Q: The target is a Holliday junction resolvase, an enzyme that cuts four-way DNA junctions, and the binder is a small protein of 64 residues.
Target: MIDDKSPPGSYAEALKKPKQSKNVMRGRNNRRRGGNFERELVKDFEAYGLRCEKVPLSGATTYAKGDLDLYPGFDPDLVYKGEAKRKKSLPKFLTENLEGNDFLALREDRGKTLIVITLERFAELCQ
Starting binder: DPEKEISQDEFNEMRRQEIRLIAIEKDENGNVLLYYQDEEGTIYQFQFDYDKGVFKVKIVEKPQ

A model of the two together, with the target as the first chain:
Amino acid sequence: MIDDKSPPGSYAEALKKPKQSKNVMRGRNNRRRGGNFERELVKDFEAYGLRCEKVPLSGATTYAKGDLDLYPGFDPDLVYKGEAKRKKSLPKFLTENLEGNDFLALREDRGKTLIVITLERFAELCQ
Amino acid sequence: DPEKEISQDEFNEMRRQEIRLIAIEKDENGNVLLYYQDEEGTIYQFQFDYDKGVFKVKIVEKPQ
């Protein structure tokens, strides 16, 4: 039984401004689509209050792993190593099965189970 | 503009000592809004400014 006394969505709607403006964000997100995906990710994590940094010379040094260092808020001694990949499109089984769910679990028959979540959900878990 | 600006480092310091997260929301334009509350019950809204790399802060609720 999951009876949480303070659901996030409830707060969000209570605090939402009732301007009745249904405008899709314009200009700001469009200006950033031409930027480096890694830089966009850093700023997206920073918007959630998380320290995030690009790894210098990623892939060029002996021990450089991943493109990004992410510092979760719950443990100051912890760093998550992230790899950033940008594709023109993603396979439909990823996008279709993730929509409407908090996570998607994937496994090859003899592989480890992988979890796919949105950046928003991951950032929330990293608080 | 009455909004206060603070750095990521200042935000992290407040987060460790003074305020706690109570909600995360996106506005109608997709901007992330972070809501934190201090010990006195004041609720602050933090919004990251992507161009400046700082948080804009305002009070959205005071106790009593």
How does the starting design sit?

A: Its first helix lies over the target's loop around Gly49: the binder's Phe11 packs there, and the side chains of Gln8 and Arg15 hydrogen-bond to that glycine's backbone. Arg15 also bonds to Gln127, where Leu21 packs. On the strands, Ile24, Val32 and Leu34 cover the target's Tyr48, and Lys26 forms a salt bridge with Glu120. Further along, Phe48 packs on Glu46 and Ala47, while Tyr50 packs on Lys43 and Ala47 and hydrogen-bonds to Asp44. All of this is modelled: the structures are computed, and every verdict on binding is a predicted one, not a measurement.

Q: Take the swaps asparagine 29 to isoleucine, in a loop, and leucine 34 to isoleucine, on strand 2. Asn29 hardly meets the target, while Leu34 packs on Tyr48. Would this mutant hurt the binder's grip?

A: Yes, it is predicted to weaken binding, so the starting design stays the best design so far. The model settles on no reliable placement for either isoleucine. Isoleucine is as greasy as leucine but branches differently, so shape may matter at 34, though the pair can't be separated.

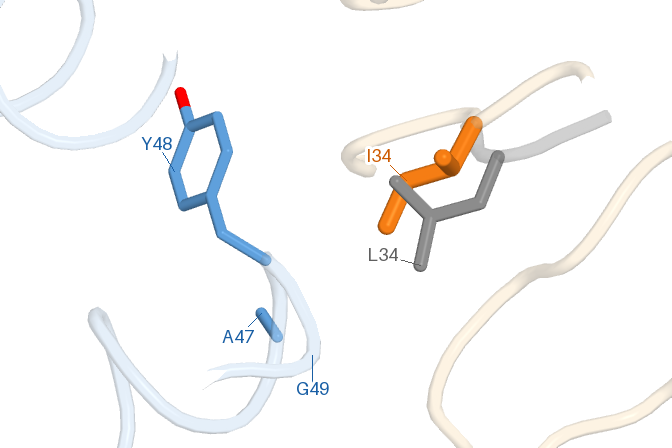
Leucine 34 to isoleucine near the target's Ala47, Tyr48 and Gly49, with the old side chain gray, the new one orange and the target residues blue. Each close-up shows one of several predicted models, with close polar atoms joined by dashes; the text goes by what most predictions agree on, which may be fewer bonds.

Q: Next, asparagine 12 to tryptophan on helix 1, with valine 57 to tyrosine on strand 4. Asn12 only grazes Gly49, and Val57 has no steady contact. Is this mutant a stronger binder than the best design so far, or a weaker one?

A: A stronger binder, by prediction, and both swaps carry forward. Trp12 now packs on the target's Arg51, while Tyr57 finds no steady contact. The binder shifts, and Gln8 loses its bond to Gly49. Trp12's broad aromatic surface probably helps, but the two swaps came together.

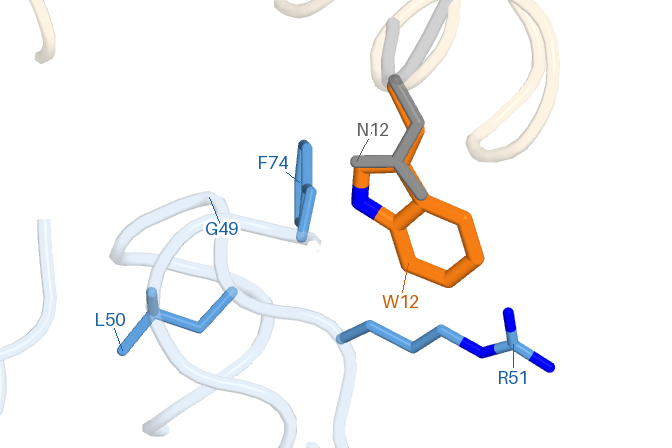
Asparagine 12 to tryptophan, with the target's Gly49, Leu50, Arg51 and Phe74.

Q: Now phenylalanine 48 to methionine on strand 3, and tyrosine 57 to threonine on strand 4. Phe48 packs on Lys43, Glu46 and Ala47; Tyr57 touches nothing steadily. Has binding improved over the best design so far?

A: No, it is predicted to decline sharply, and neither swap is kept. Met48 merely skims Glu46 and Ala47. Thr57 does pack on Leu15, and Gln8 bonds to Glu46, but Tyr50 loses its hydrogen bond to Asp44. Methionine lacks phenylalanine's ring, which may be what this spot misses.

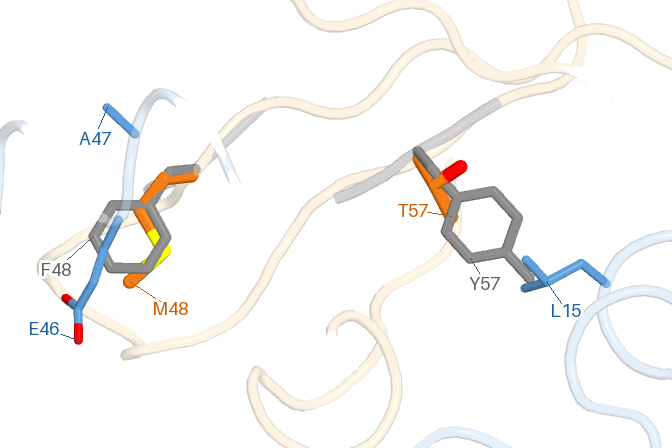
Phenylalanine 48 to methionine and tyrosine 57 to threonine, with the target's Leu15, Glu46 and Ala47.

Q: Consider phenylalanine 11 to asparagine on helix 1 and lysine 52 to glutamine in a loop. Phe11 packs on Gly49, and Lys52 has no steady contact. Would this mutant hurt the grip?

A: Yes, weaker binding is predicted, and the best design so far is unchanged. Asn11 makes only slight contact with Gly49, and Gln52 still reaches nothing. Gln8 gains a hydrogen bond to Glu46's backbone, evidently not enough to compensate. Asparagine is smaller and more polar than phenylalanine, a likely handicap where the job is packing.

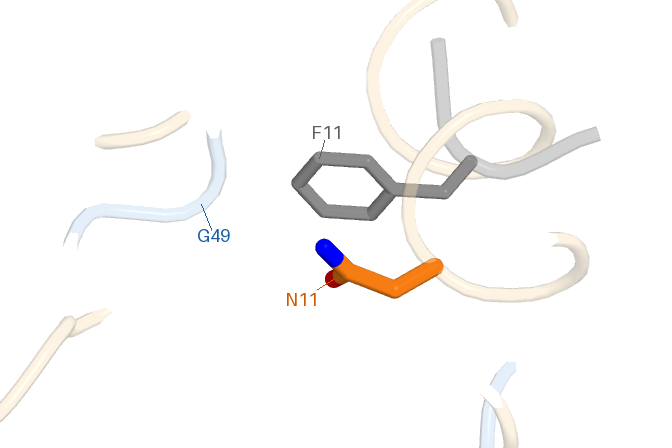
Phenylalanine 11 to asparagine, with the target's Gly49.

Q: What about tyrosine 50 to phenylalanine in a loop and phenylalanine 55 to lysine on strand 4? Tyr50 packs on Lys43 and Ala47, bonds to Asp44, and pairs its own backbone with Lys43. Phe55 lightly touches Glu46, Ala47 and Gly49. Stronger or weaker?

A: Much weaker, according to the model, so both are dropped. Phe50 keeps only its packing on Lys43. Lys55 gains a hydrogen bond to Glu46's backbone, and Arg15 packs on Gln127. Phenylalanine has no hydroxyl, so it can't replace the side-chain bond to Asp44; that probably contributes, alongside whatever Lys55 does.

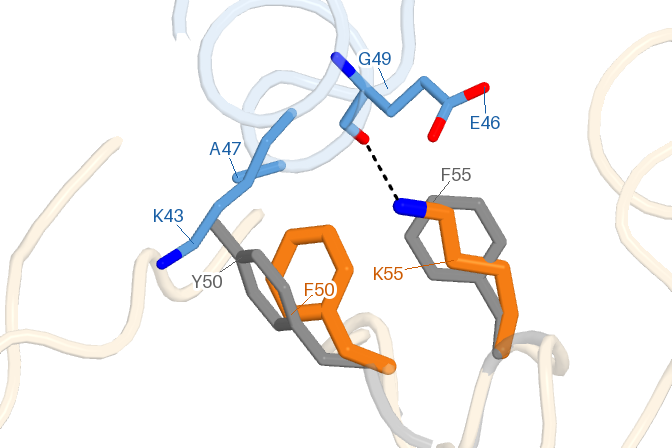
Tyrosine 50 to phenylalanine and phenylalanine 55 to lysine, with the target's Lys43, Glu46, Ala47 and Gly49.

Q: Then lysine 4 to leucine, in a loop, and phenylalanine 55 to leucine. Lys4 makes no steady contact, and Phe55 lightly touches Glu46, Ala47 and Gly49. Does this mutant improve binding?

A: No, a large decline is predicted, and the best design so far holds. Leu4 still touches nothing, and Leu55 keeps only a faint contact with Glu46. Gln8 gains contacts with Glu46, Leu50 and Arg51, yet the result is poor. Leucine's smaller, ringless side chain may cover less here.

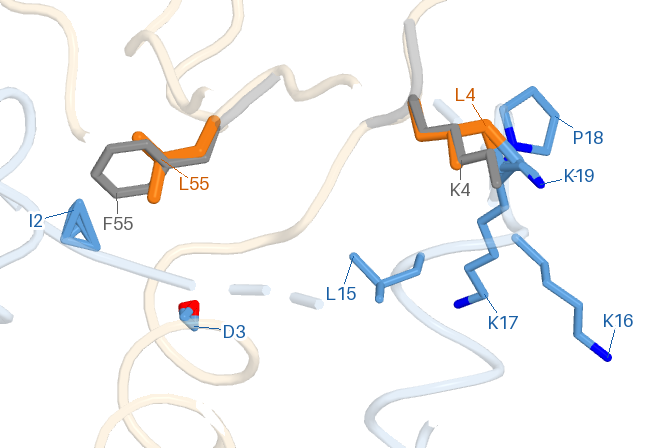
Lysine 4 to leucine and phenylalanine 55 to leucine, with target residues including Leu15, Lys16, Pro18 and Lys19.

Q: Try glutamate 5 to valine, in a loop, and isoleucine 24 to valine on strand 1. Glu5 has no steady contact; Ile24 packs on Tyr48 and Gln127. Would this mutant hurt the grip?

A: Yes, badly, the prediction says, and neither swap is adopted. Val24 still packs on Tyr48 but no longer on Gln127, while Gln8 gains a bond to Glu46. Valine is smaller than isoleucine, which fits the lost reach, though Val5 arrived with it.

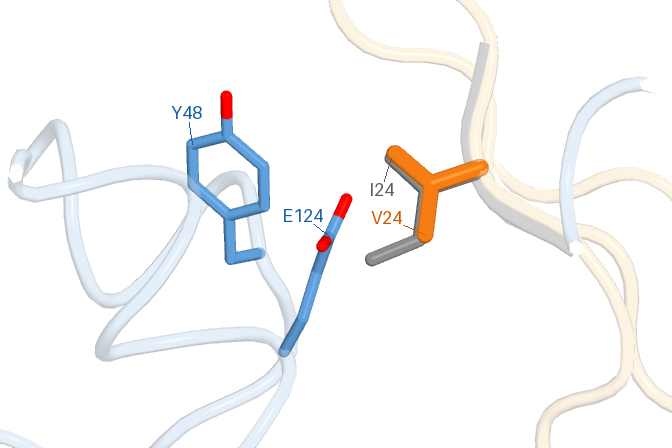
Isoleucine 24 to valine, with the target's Tyr48 and Glu124.

Q: Next, lysine 4 to serine and phenylalanine 48 to leucine. Lys4 is free of the target, while Phe48 packs on Lys43, Glu46 and Ala47. Stronger than the best design so far, or weaker?

A: Weaker, by prediction, so the swaps are set aside. Leu48 holds Glu46 and Ala47 but gives up Lys43, and Ser4 just reaches Pro18. Trp12 gains a bond to Gly49's backbone and Arg16 packs on Phe74, but Arg15 loses its bond to Gly49. A smaller side chain without a ring may again leave position 48 short of surface.

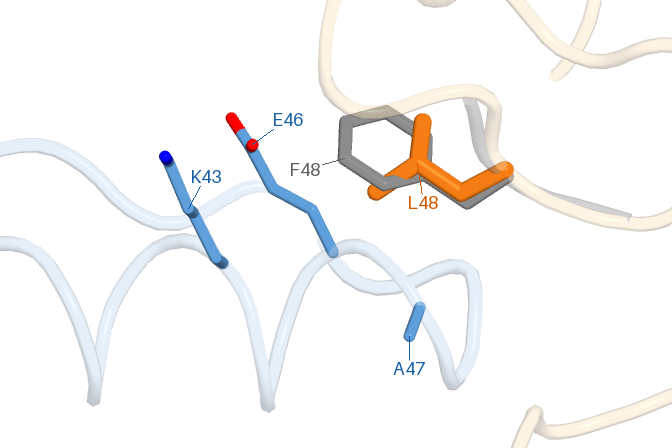
Phenylalanine 48 to leucine, with the target's Lys43, Glu46 and Ala47.

Q: Now phenylalanine 11 to proline and lysine 52 to glycine. Phe11 packs on Gly49, and Lys52 makes no steady contact. Is binding improved?

A: No, it is expected to fall sharply, and the best design so far remains. The whole binder adopts a different pose, with Pro11 close to Gly49 but hardly packing and Gly52 clear of the target. Proline tends to disrupt helices, a likely problem at 11, although glycine in the loop could also matter.

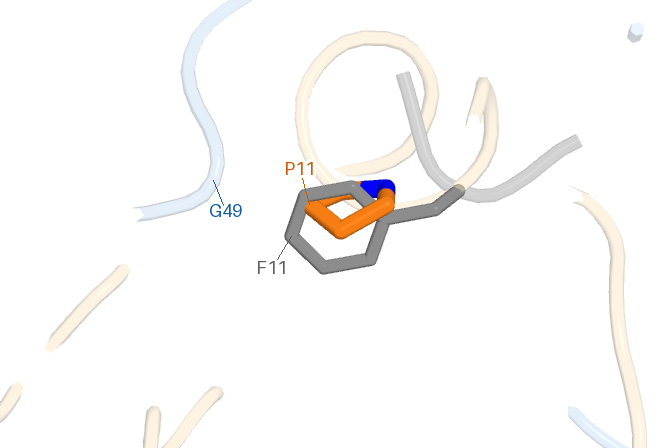
Phenylalanine 11 to proline, with the target's Gly49.

Q: Consider isoleucine 24 to valine again, this time with lysine 56 to leucine on strand 4. Ile24 packs on Tyr48 and Gln127; Lys56 touches nothing steadily. Would this mutant hurt the grip?

A: Yes, a much weaker grip is predicted, and neither swap is kept. Val24 once more keeps Tyr48 and loses Gln127, and Leu56 makes no contact. Valine's smaller size is again a plausible reason, and it now has the same poor result beside two different partners.

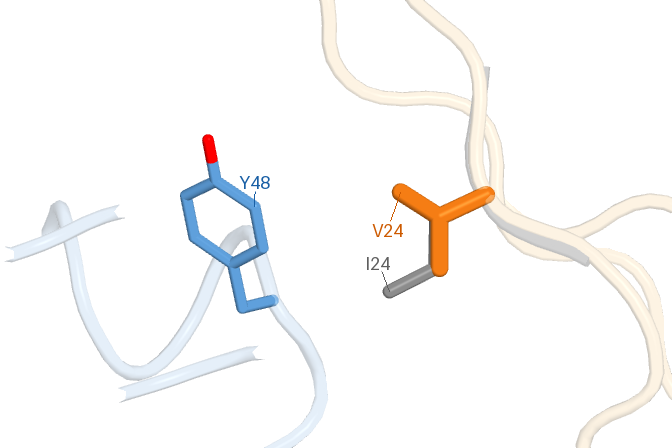
Isoleucine 24 to valine, with the target's Tyr48.

Q: What of leucine 34 to phenylalanine on strand 2 and tyrosine 44 to methionine on strand 3? Leu34 packs on Tyr48, and Tyr44 has no steady contact. A stronger binder or a weaker one?

A: A far weaker one, the model predicts, so the best design so far stands. It finds no dependable position for either new side chain. Phenylalanine is bulkier than leucine and may not fit against Tyr48, but Met44 could share the blame.

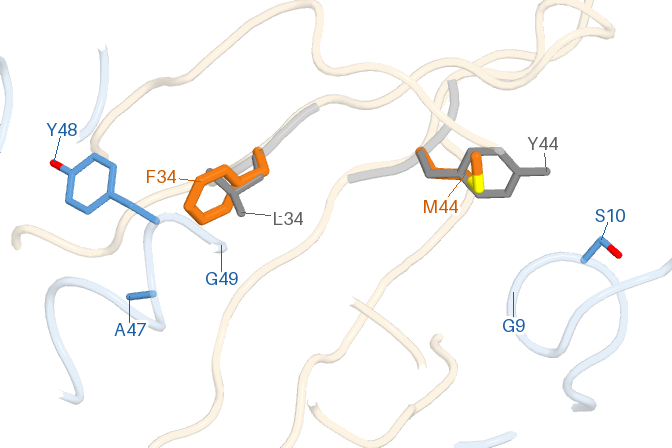
Leucine 34 to phenylalanine and tyrosine 44 to methionine, with target residues including Ala47, Tyr48 and Gly49.

Q: Then leucine 21 to phenylalanine on strand 1 and tyrosine 44 to valine. Leu21 packs on Gln127, and Tyr44 makes no steady contact. Has binding improved?

A: Yes, improved binding is predicted, and both swaps carry forward. Phe21 still packs on Gln127, and Val44 touches nothing. The binder shifts so that Phe55 packs on Gly49 and Gln8 bonds to Glu46. Phenylalanine's larger surface may help at 21, but Val44's share is unknown.

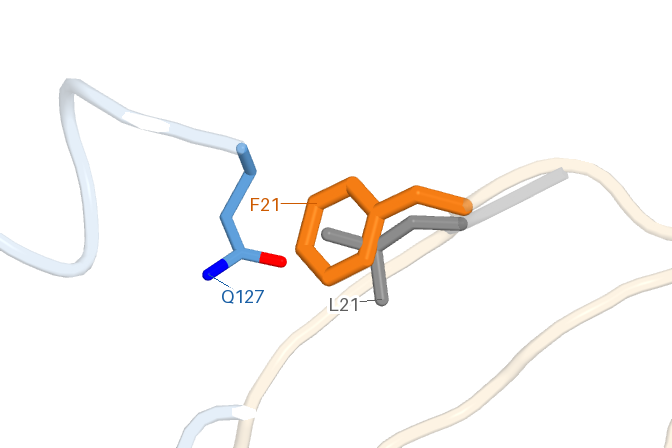
Leucine 21 to phenylalanine, with the target's Gln127.

Q: Next, glutamine 8 to leucine on helix 1 and isoleucine 24 to tyrosine. Gln8 hydrogen-bonds to Glu46, while Ile24 packs on Tyr48, Glu124 and Gln127. Would this mutant hurt the grip?

A: No, the prediction is that it improves it, and both swaps join the best design so far. Leu8 gives up the bond and merely grazes Glu46, and Phe55 loses its packing on Gly49. Tyr24, however, packs on Tyr48, Glu120 and Glu124 and hydrogen-bonds to Glu120. A ring with a polar hydroxyl suits that mixed surface, the likelier source of the gain.

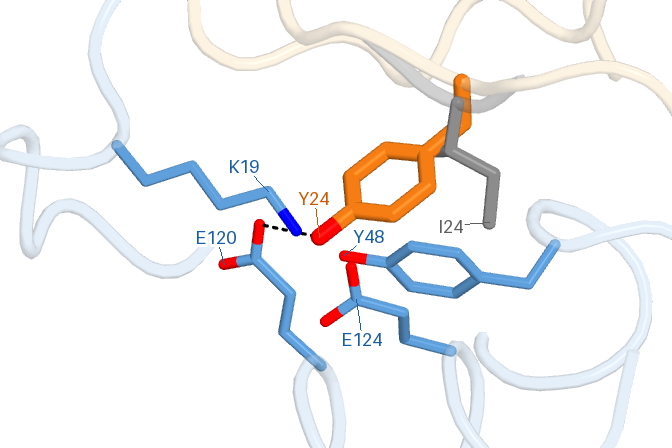
Isoleucine 24 to tyrosine, with the target's Lys19, Tyr48, Glu120 and Glu124.

Q: Now phenylalanine 11 to leucine and phenylalanine 21 to tyrosine. Phe11 packs on Gly49, and Phe21 packs on Gln127. Stronger or weaker than the best design so far?

A: Weaker, by prediction, and neither is kept. Tyr21 still packs on Gln127, but Leu11 has only a loose contact with Gly49. Leu8 moves onto Gly49, Leu50 and Arg51, while Trp12 loses its packing on Glu46, Gly49 and Leu50. Leucine's smaller surface at 11 may be part of it.

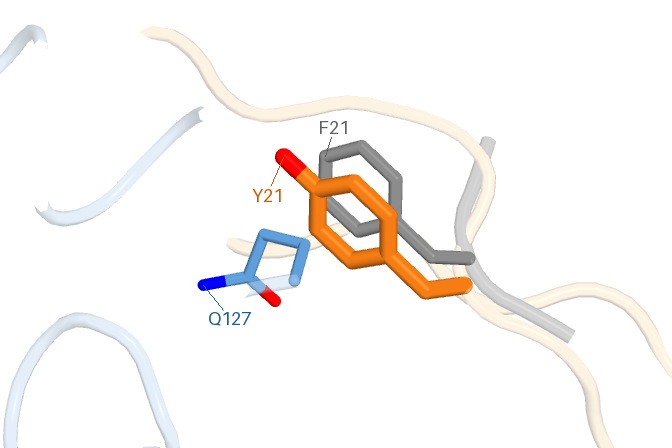
Phenylalanine 21 to tyrosine, with the target's Gln127.

Q: Try phenylalanine 55 to aspartate and valine 60 to phenylalanine, both on strand 4. Phe55 lightly touches Glu46, Ala47 and Gly49; Val60 has no steady contact. Is binding improved?

A: No, a decline is predicted, and the best design so far is unchanged. Asp55 forms a salt bridge with Lys43 but sits near Glu46, which carries the same negative charge, a probable cost. Tyr57 gains contacts with Glu46 and Gly49, while Tyr50 loses its hydrogen bonds to Lys43 and Asp44. Phe60 reaches nothing.

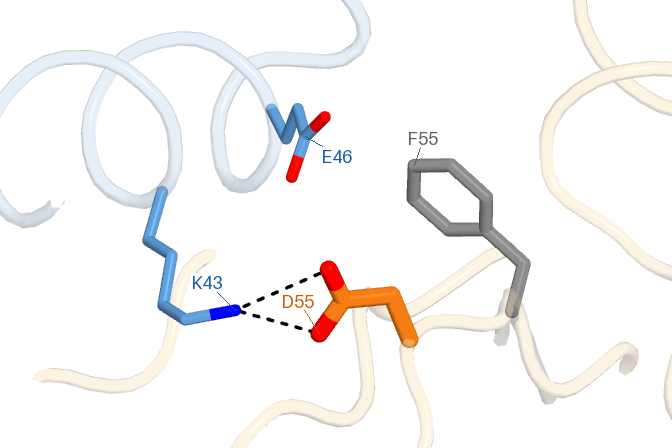
Phenylalanine 55 to aspartate, with the target's Lys43 and Glu46.

Q: Consider tyrosine 24 to leucine and tyrosine 50 to leucine. Tyr24 packs on Tyr48, Glu120 and Glu124 and bonds to Glu120. Tyr50 packs on Lys43 and Ala47, and bonds to Lys43 and Asp44. Would this mutant hurt the grip?

A: Yes, weaker binding is predicted, and both tyrosines stay. Leu24 packs on Tyr48, Glu124 and Gln127, and Leu50 on Lys43 alone. Leucine's side chain can't hydrogen-bond, so the links to Glu120 and Asp44 go, a likely cause.

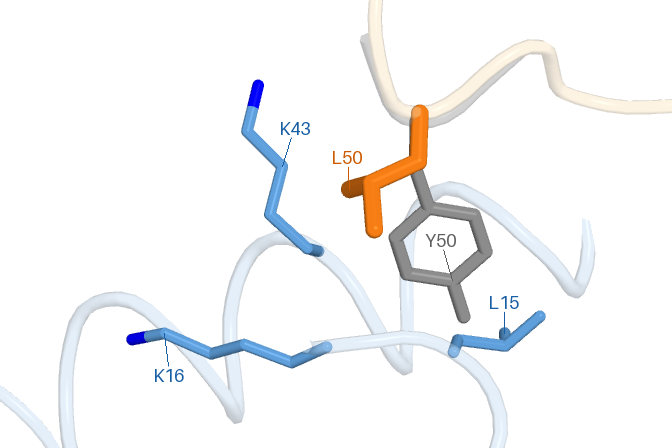
Tyrosine 50 to leucine, with the target's Leu15, Lys16 and Lys43.

Q: And tryptophan 12 to glutamate with arginine 15 to glutamate, both on helix 1? Trp12 packs on Glu46, Gly49, Leu50 and Arg51. Arg15 bonds to Gln127 and to the backbones of Gly49 and Gln127. Stronger or weaker?

A: Far weaker, the model predicts, and neither swap is kept. Neither glutamate gets a trustworthy placement. Two negative charges replace a large aromatic and a positive charge, probably a poor match near the target's Glu46.

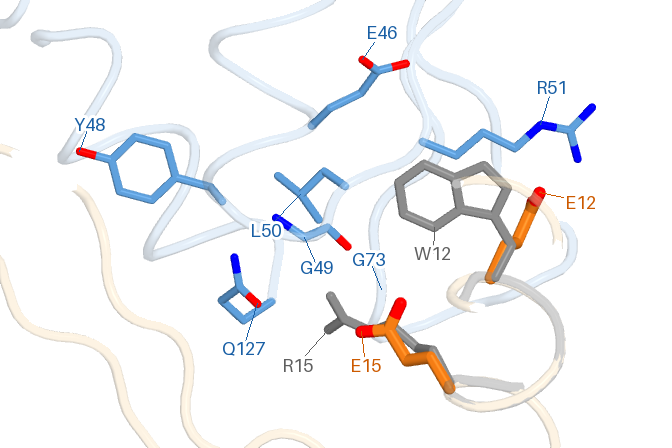
Tryptophan 12 to glutamate and arginine 15 to glutamate, with target residues including Glu46, Gly49, Leu50, Arg51 and Gln127.

Q: Which design is the overall best, and how does it compare with the start?

A: It is the one carrying Leu8, Trp12, Phe21, Tyr24, Val44 and Tyr57, and it is predicted to bind far better than the starting design.
Final binder: DPEKEISLDEFWEMRRQEIRFIAYEKDENGNVLLYYQDEEGTIVQFQFDYDKGVFKYKIVEKPQ

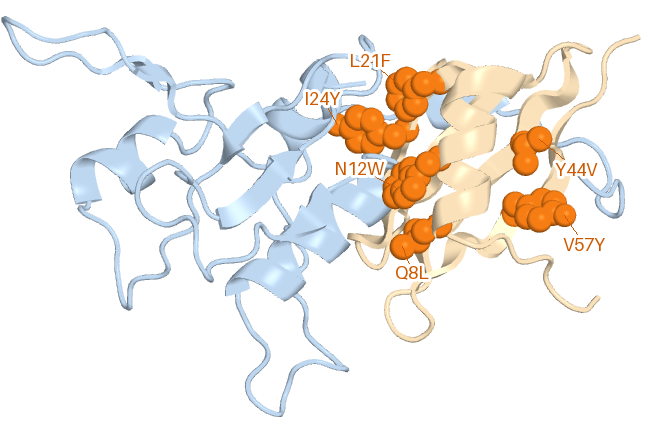
The whole final complex, target pale blue and binder pale orange, with the side chains that differ from the start as orange spheres.

Q: So what does this target want from a binder?

A: The predictions favor a helix with large aromatics over the Gly49 loop: Phe11, where asparagine, proline and leucine all sat in weaker mutants, and Trp12, beside an Arg15 that bonds to Gln127. On the strands they favor Phe21 against Gln127 and Tyr24 against Tyr48 and Glu120, with valine a poor choice at 24. Lys26, never varied, keeps its salt bridge with Glu120 throughout the best designs' logic of positive against negative. Leu34 looks particular, since isoleucine and phenylalanine both fared badly. Around Lys43 to Ala47, Phe48 wants its ring and Tyr50 both ring and hydroxyl. Phe55 touches lightly, yet lysine, leucine and aspartate there all came with losses. Avoid shrinking these side chains, putting proline in the helix, or adding negative charge near Glu46. Because every mutant carried two swaps, these are leanings, not isolated effects, and only experiments could show whether any design binds.